# What does a helical target from Bacillales ask of an antibody?

What is the target? It is a cytoplasmic protein from Bacillales, and the sequence may be one domain of it.

Target: MFFSKKQKLRREYDEKLVGLIKGAKQDLDDIQHLEGIADDFELSTIAQKKIAESKYFYLFKEARIRKVLIK

What is the binder? It is an antibody Fv, a paired heavy and light variable domain.

Starting design: VH: QVQLVESGGGVVQPGRSLRLSCAASGFTDDINPMHWVRQAPGKGLEWVALIFFGGSIKYYSDSVKGRFTISRDNSKNTLYLQLKSLRPDDTAVYYCVGPEGDTFSFAFAHWGQGTLVTVSS VL: DIQMTQSPSSLSASIGDRVTITCRASRHIDNDLNWYQHKPGRAPKLLIYEASNLQAGVPSRFSGSGSGTDFTFTISSLQPEDFATYYCQQDDDFRSAFGGGTKVDIK

Folding the sequences together gives this model.
Amino acid sequence: MFFSKKQKLRREYDEKLVGLIKGAKQDLDDIQHLEGIADDFELSTIAQKKIAESKYFYLFKEARIRKVLIK
Amino acid sequence: QVQLVESGGGVVQPGRSLRLSCAASGFTDDINPMHWVRQAPGKGLEWVALIFFGGSIKYYSDSVKGRFTISRDNSKNTLYLQLKSLRPDDTAVYYCVGPEGDTFSFAFAHWGQGTLVTVSS
Amino acid sequence: DIQMTQSPSSLSASIGDRVTITCRASRHIDNDLNWYQHKPGRAPKLLIYEASNLQAGVPSRFSGSGSGTDFTFTISSLQPEDFATYYCQQDDDFRSAFGGGTKVDIK
């Protein structure tokens, strides 16, 4: 299968972006799991959740703008 | 192909609980969430909740937060919506919805046929 | 939360008419807006995604435009099967929202 040099670079970047999205999703999942077993919420935990949500949604929207396909 | 089939609707009294199910098949990604959308009689569409594949990331509309719980069982390819403390204004057709499976989108490309919940005394 | 203001709430039109429906978001939502057709007794149908992209299998008489806060949906020449209620929906946030809908009736 032949790809142009430009197409190869785009595919590599898109694959890295999907990996970053999966990592950010895992980070958000971990925070929400910890939230479910904690006795109380600290302000730092609330802030960490908001940061993780923002990161995940930002990457998700970047993939949408780039028209990345899910495999 | 994607297929979504809702069940579990019925007539219940205010304050009671009901669990809706959605049999889902044909989805191939683990990134895009699944959703519930409802429509009350004579009213517009209202987004209710979403859940991602992993099952721990969930979001709710303000109208149902604290009363409804979305969940999923990936071994059965089934999405659930637990309705608690039901009110008459929760009366609606409830749709299970999913995105186009090959894009990063919350556009609702796939809809079930809906299941009717009626809350009346 | 992002509120979607859709107008008009209803309109009457004849076959062949050009129909225009608008949606305004309470905040800038880039092009993260989708359009749906809903007929009684049937599930809603996605027509347009990302403001202007036509969903596969949807006739080319349907179109969308806009970005930011102001969006327009157009049916270039109304057909008998187009009498329905149309909804916009923002997906710029996890917590999505629909506009109030526009019922398109026969004149």

Residues are numbered sequentially along each chain, not by an antibody scheme. Binder residues carry H: or L: for heavy or light chain; target residues carry no prefix.

Where does the binder sit? It covers a mostly helical surface running from V18 to Q32 and from K49 to R64, plus the loop K67 to I70. The surface mixes greasy residues (I21, L28, Y56, F57, F60, I70) with many positive ones (K22, K25, K61, R64, K67) and a few negative ones (D29, E53). At the start, H:F104 packs into the greasy part, the second heavy loop lies along L28, D29 and Q32, and light-chain acids face K61, R64 and K67.

How far can the answers below be trusted? Structures and binding changes alike are computed, not measured, and nobody knows yet whether any of these designs binds.

## The first and third heavy-chain loops

Is it true that H:N32→G would leave binding to the target unaffected? No, binding is predicted to drop. In the starting design, which is the first working design, H:N32 sits in the first heavy loop and makes light contact with target F60 and I70. Glycine has no side chain to offer there, and the model cannot settle where it sits. Losing that small contact may be part of the cost. The mutation is not kept.

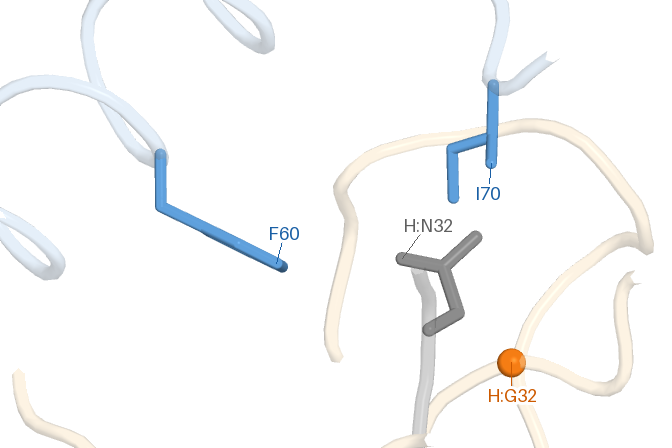
Close-up of H:N32→G beside target F60 and I70, with the old side chain in gray, the new one in orange and the target's residues in blue. Each close-up shows one of several predicted models, with close polar atoms joined by dashes; a bond that most other predictions lack is treated as absent in the text.

Rank H:F104→H against the working design: which binds the target more strongly? The working design does, by prediction. H:F104, in the third heavy loop, packs on target V18, I21, F60, A63, R64, V68 and I70, and its backbone hydrogen-bonds to R64. With histidine, the model gives no dependable placement for the residue. Histidine is smaller and more polar than phenylalanine, so it is probably less at home in such a greasy pocket. Phenylalanine stays.

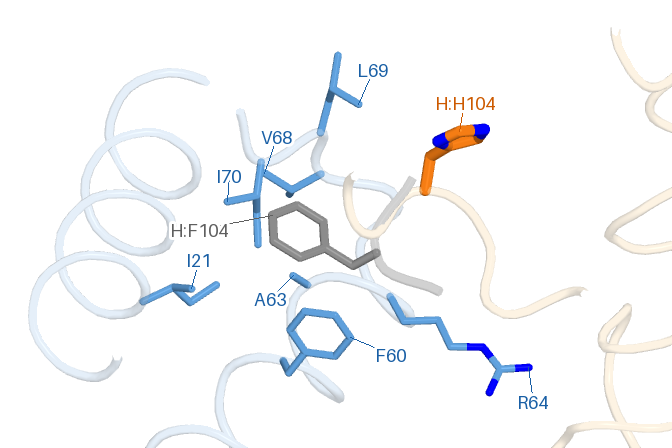
Close-up of H:F104→H with target I21, F60, A63, R64, V68, L69 and I70.

## The light-chain side

Would you be so kind as to tell me whether the L:F94→V variant binds more tightly or more loosely than the working design? Neither; it is expected to bind about as well. L:F94, in the third light loop, packs on target Y56 and F57. Valine is smaller and keeps only F57, and the salt bridge between L:D30 and K61 also disappears. The prediction hardly registers either loss, so this edge of the interface seems tolerant. The working design is unchanged.

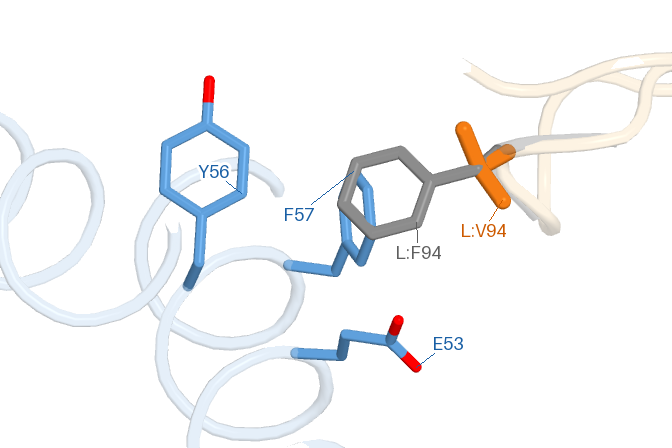
Close-up of L:F94→V with target E53, Y56 and F57.

Suppose L:D30→M and L:D92→P were present together. Would this binder become a poorer one? No, the model rates it about as good as before. Both aspartates form salt bridges with target K61. Methionine only grazes K61 and I65, and proline only grazes F57. L:E50 gains a salt bridge with R64, while the backbone hydrogen bond from H:F104 to R64 is lost. The new salt bridge may offset some of the lost charge pairing, but the pair was tried together, so neither mutation can be judged alone. Neither is carried forward.

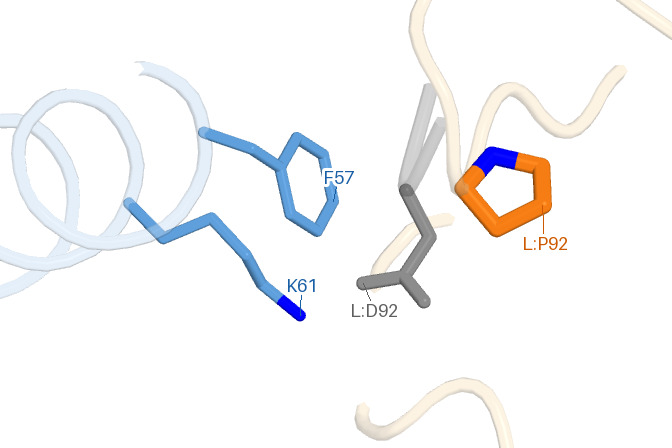
Close-up of L:D92→P with target F57 and K61.

## The second heavy-chain loop

Would swapping the working design for the H:K58→S variant improve matters? No, it is a lateral change by prediction. H:K58 lies at the end of the second heavy loop and just reaches target Q32. Serine is shorter and has no lasting contact with the target. A side chain that does so little can probably be trimmed at little cost. Lysine remains in the working design.

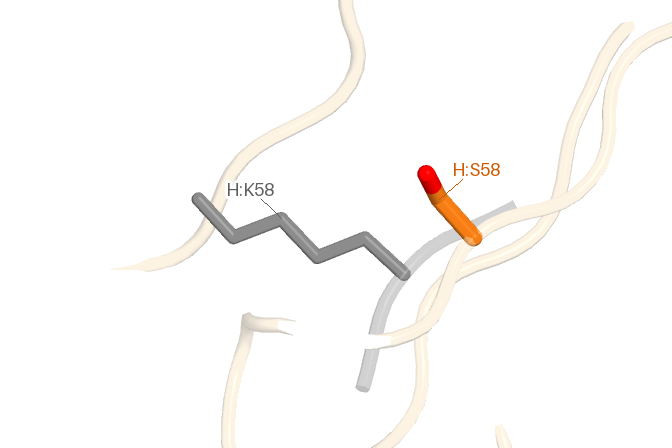
Close-up of H:K58→S, with no target residue close enough to be drawn.

Is it true that H:I57→S together with L:D92→N would leave binding unaffected? Yes, essentially unaffected, the model says. H:I57 packs on target L28, D29 and Q32, and its backbone hydrogen-bonds to Q32. Serine gives up the packing but hydrogen-bonds to D29 and Q32 through both side chain and backbone. L:D92 loses its salt bridge with K61, and asparagine merely touches F57 and K61. Nearby, H:S56 exchanges its hydrogen bond to D29 for packing against it. New polar contacts may make up for lost greasy ones, though this pair cannot show each mutation's share. The working design stands.

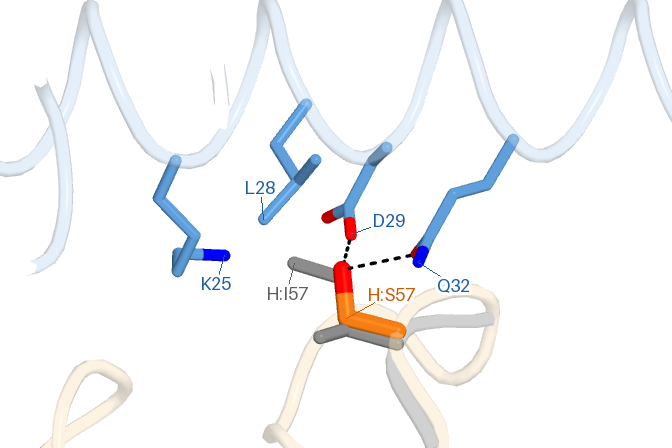
Close-up of H:I57→S with target K25, L28, D29 and Q32.

Rank H:S56→K against the working design: which binds more strongly? Neither; they look equivalent in the prediction. H:S56 sits near the tip of the second heavy loop and hydrogen-bonds to target D29. Lysine packs on D29 instead. Opposite charges might be expected to help here, but no salt bridge appears, which may be why nothing is gained. Serine is retained.

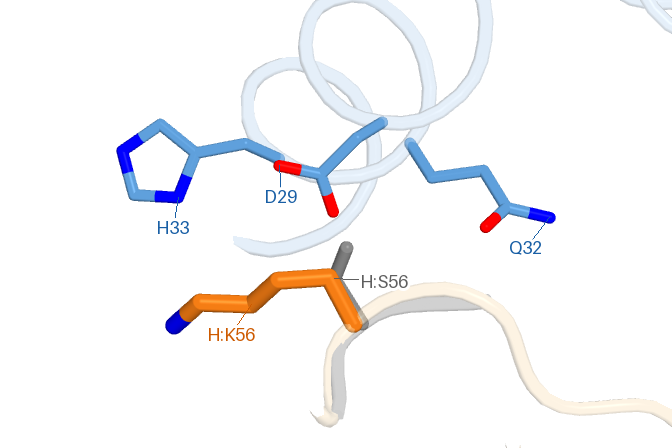
Close-up of H:S56→K with target D29, Q32 and H33.

Would the H:S56→A variant bind more tightly or more loosely than the working design? Neither; the computed binding is about the same. Alanine cannot make serine's side-chain hydrogen bond to target D29, and it only skims D29 and Q32. Elsewhere, the backbone of H:I31 gains a hydrogen bond to Y56, which may compensate. The serine's own bond therefore looks dispensable. The mutation is set aside.

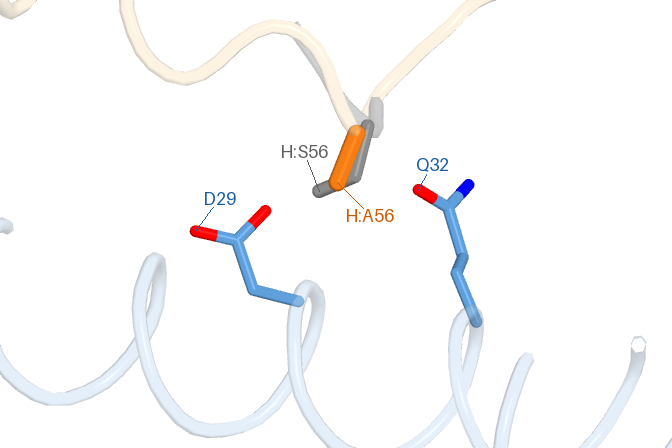
Close-up of H:S56→A with target D29 and Q32.

## The third heavy-chain loop, then the second

Suppose H:F104→Y and L:N53→W were present together. Would this binder become a poorer one? Yes, a poorer one is predicted. H:F104 is the residue packed among target V18, I21, F60, A63, R64, V68 and I70; L:N53, in the second light loop, has no stable target contact. The model cannot place either new residue reliably. Tyrosine's added hydroxyl may be unwelcome in a greasy pocket, but the tryptophan arrives in the same step, so the blame cannot be divided. The working design keeps both original residues.

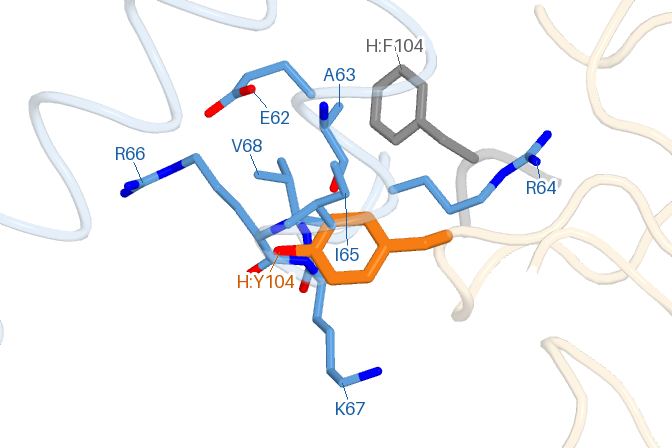
Close-up of H:F104→Y, laid onto the earlier design's pose, with target E62, A63, R64, I65, R66, K67 and V68.

Would swapping the working design for one with H:I57→S alone improve our hit? No, it is predicted to be a lateral change. Serine again trades packing on target L28, D29 and Q32 for hydrogen bonds to D29 and Q32, and its backbone keeps its bond to Q32. H:S56 loses its bond to D29, while H:I31 gains a backbone bond to Y56 and H:N32 packs on F60. Polar and greasy side chains seem to serve about equally well here. Isoleucine stays.

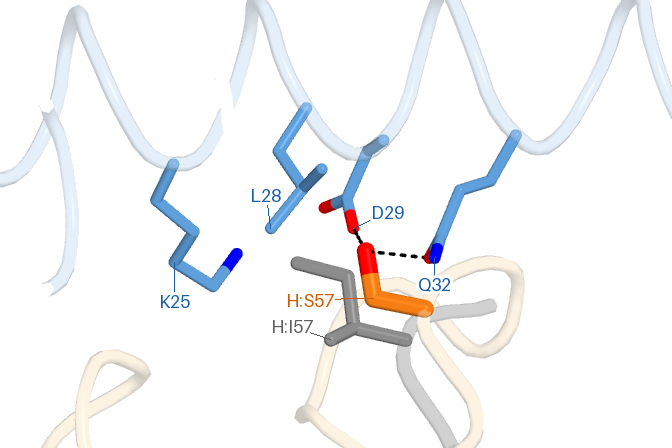
Close-up of H:I57→S as a single mutation, with target K25, L28, D29 and Q32.

Is it true that H:S56→L would leave binding unaffected? No, binding is predicted to rise by a large margin. Serine's hydrogen bond to target D29 goes; leucine packs on K49, K50 and E53, and its backbone hydrogen-bonds to E53. The whole pose shifts. H:N32 and H:P33 now pack on F60, and H:I31 gains a backbone bond to Y56, while H:D29 leaves I70, H:I57 leaves L28 and H:Y59 loses its bond to E53. Leucine's larger greasy surface probably helps, since neither small alanine nor charged lysine brought a gain here. H:S56→L joins the working design.

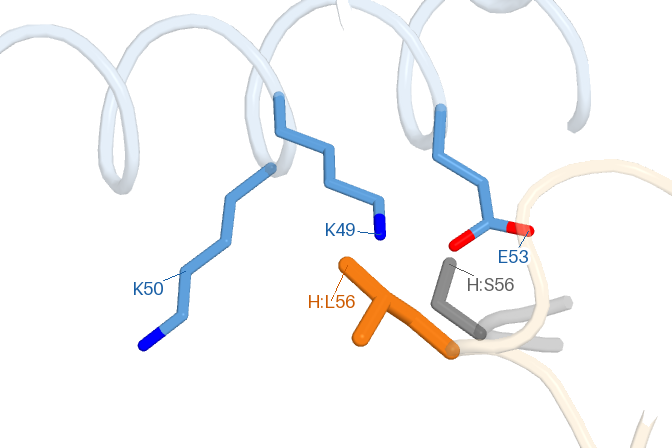
Close-up of H:S56→L, with the old binder laid onto the new pose, and target K49, K50 and E53.

## The first heavy-chain loop and its neighbors

Rank H:I31→L against the working design: which binds more strongly? The variant appears stronger in the prediction. In the shifted pose, H:I31 packs on target I21, K22, F60 and I70, with a backbone hydrogen bond to Y56. Leucine keeps that bond and most of the packing, giving up F60 and gaining K25. The two side chains are equally greasy and equal in size, so the contacts alone do not explain the gain. H:I31→L is carried forward.

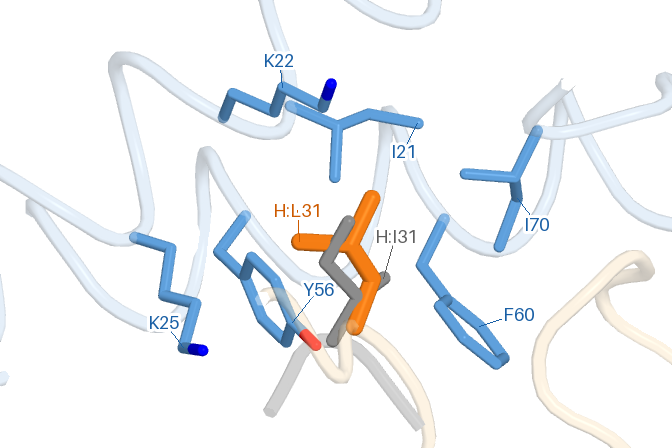
Close-up of H:I31→L with target I21, K22, K25, Y56, F60 and I70.

Would H:D30→Y with L:E50→Y bind more tightly or more loosely than the working design? More tightly, by prediction. H:D30 makes a backbone hydrogen bond to target K25, which tyrosine replaces with a glancing touch. L:E50, in the second light loop, scarcely meets K67, whereas tyrosine packs on it. That added packing may contribute, but neither mutation was tested alone. Both enter the working design.

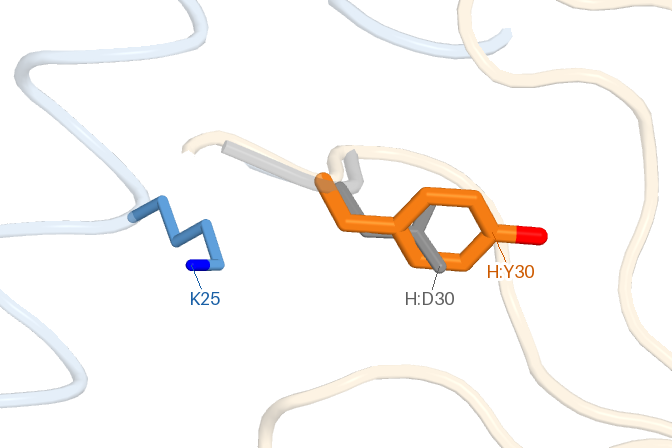
Close-up of H:D30→Y with target K25.

Suppose H:G54→P were present. Would this binder become a poorer one? Yes, far poorer, according to the model. The backbone of H:G54 hydrogen-bonds to target Q32, K49 and E53. Proline packs on L28 and E53 but makes none of those bonds, and neighbors suffer too: H:F52 leaves Y56, H:G55 loses its backbone bond to E53, and H:L56 leaves K49. Proline lacks the backbone N-H that glycine has, which probably matters in so closely bonded a turn. Glycine stays.

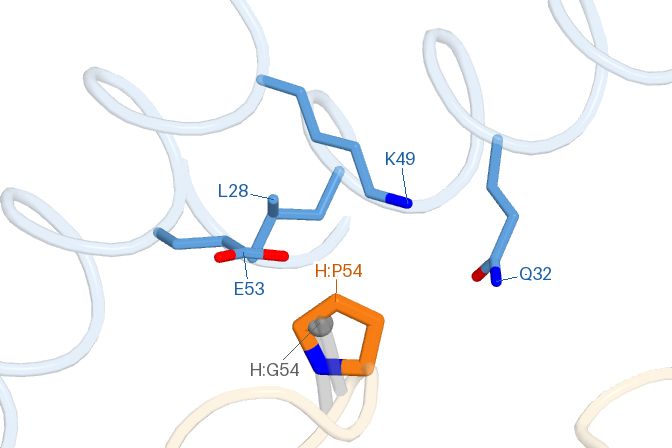
Close-up of H:G54→P with target L28, Q32, K49 and E53.

Would swapping the working design for the H:P33→I variant improve our hit? No, it is a large predicted setback. Both proline and isoleucine pack on target F60, so the direct contact survives. H:N32 even gains a hydrogen bond to Y56, and H:T103 packs on L69. But H:L31 lets go of I21 and K22 and loses its backbone bond to Y56. Isoleucine may disturb the loop more than it alters its own contact. Proline remains.

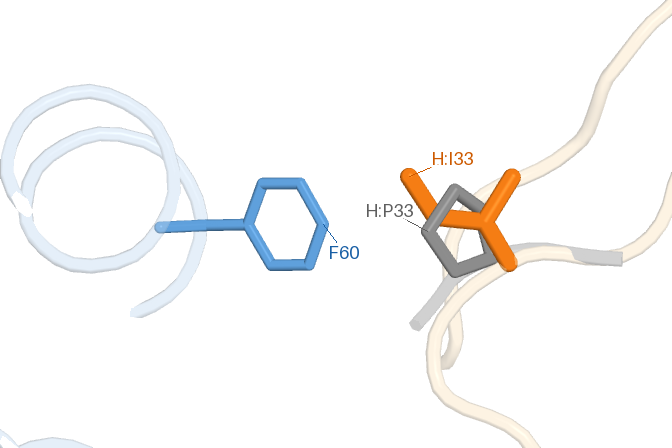
Close-up of H:P33→I with target F60.

## The whole interface

Which design is best overall? It is the one carrying H:S56→L, H:I31→L, H:D30→Y and L:E50→Y, predicted to bind far better than the start.

Final design: VH: QVQLVESGGGVVQPGRSLRLSCAASGFTDYLNPMHWVRQAPGKGLEWVALIFFGGLIKYYSDSVKGRFTISRDNSKNTLYLQLKSLRPDDTAVYYCVGPEGDTFSFAFAHWGQGTLVTVSS VL: DIQMTQSPSSLSASIGDRVTITCRASRHIDNDLNWYQHKPGRAPKLLIYYASNLQAGVPSRFSGSGSGTDFTFTISSLQPEDFATYYCQQDDDFRSAFGGGTKVDIK

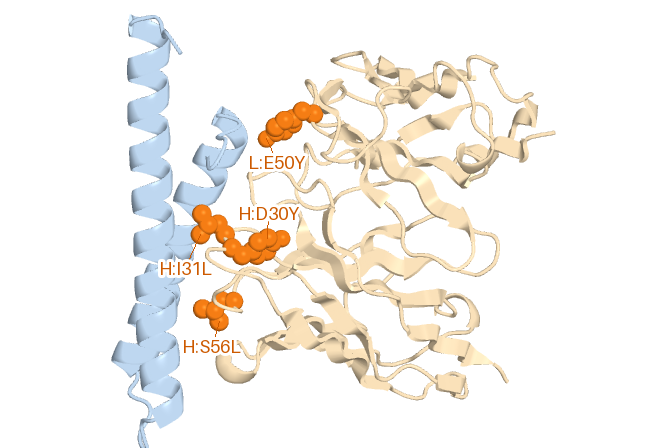
The whole final complex, with the target in pale blue, the binder in pale orange and the side chains that differ from the start as orange spheres.

What, then, does this target want from a binder? The predictions favor a large, purely greasy aromatic at H:104, set among I21, F60, A63, V68 and I70; histidine fares worse there, and so does tyrosine, though only in company with a second mutation. They favor leucine at H:56 against K49, K50 and E53, where serine, alanine and lysine all fall short, and leucine at H:31 along I21, K22, K25 and I70.

What should be left alone? Glycine at H:54, whose backbone bonds to Q32, K49 and E53, and proline at H:33; asparagine at H:32 also looks better kept than cut to glycine. Where is there freedom? H:57 accepted serine and H:58 accepted serine, and L:94 accepted valine, all before the pose shifted, so that latitude may not carry over. Tyrosines at H:30 and L:50 look favorable as a pair, with their separate shares unknown.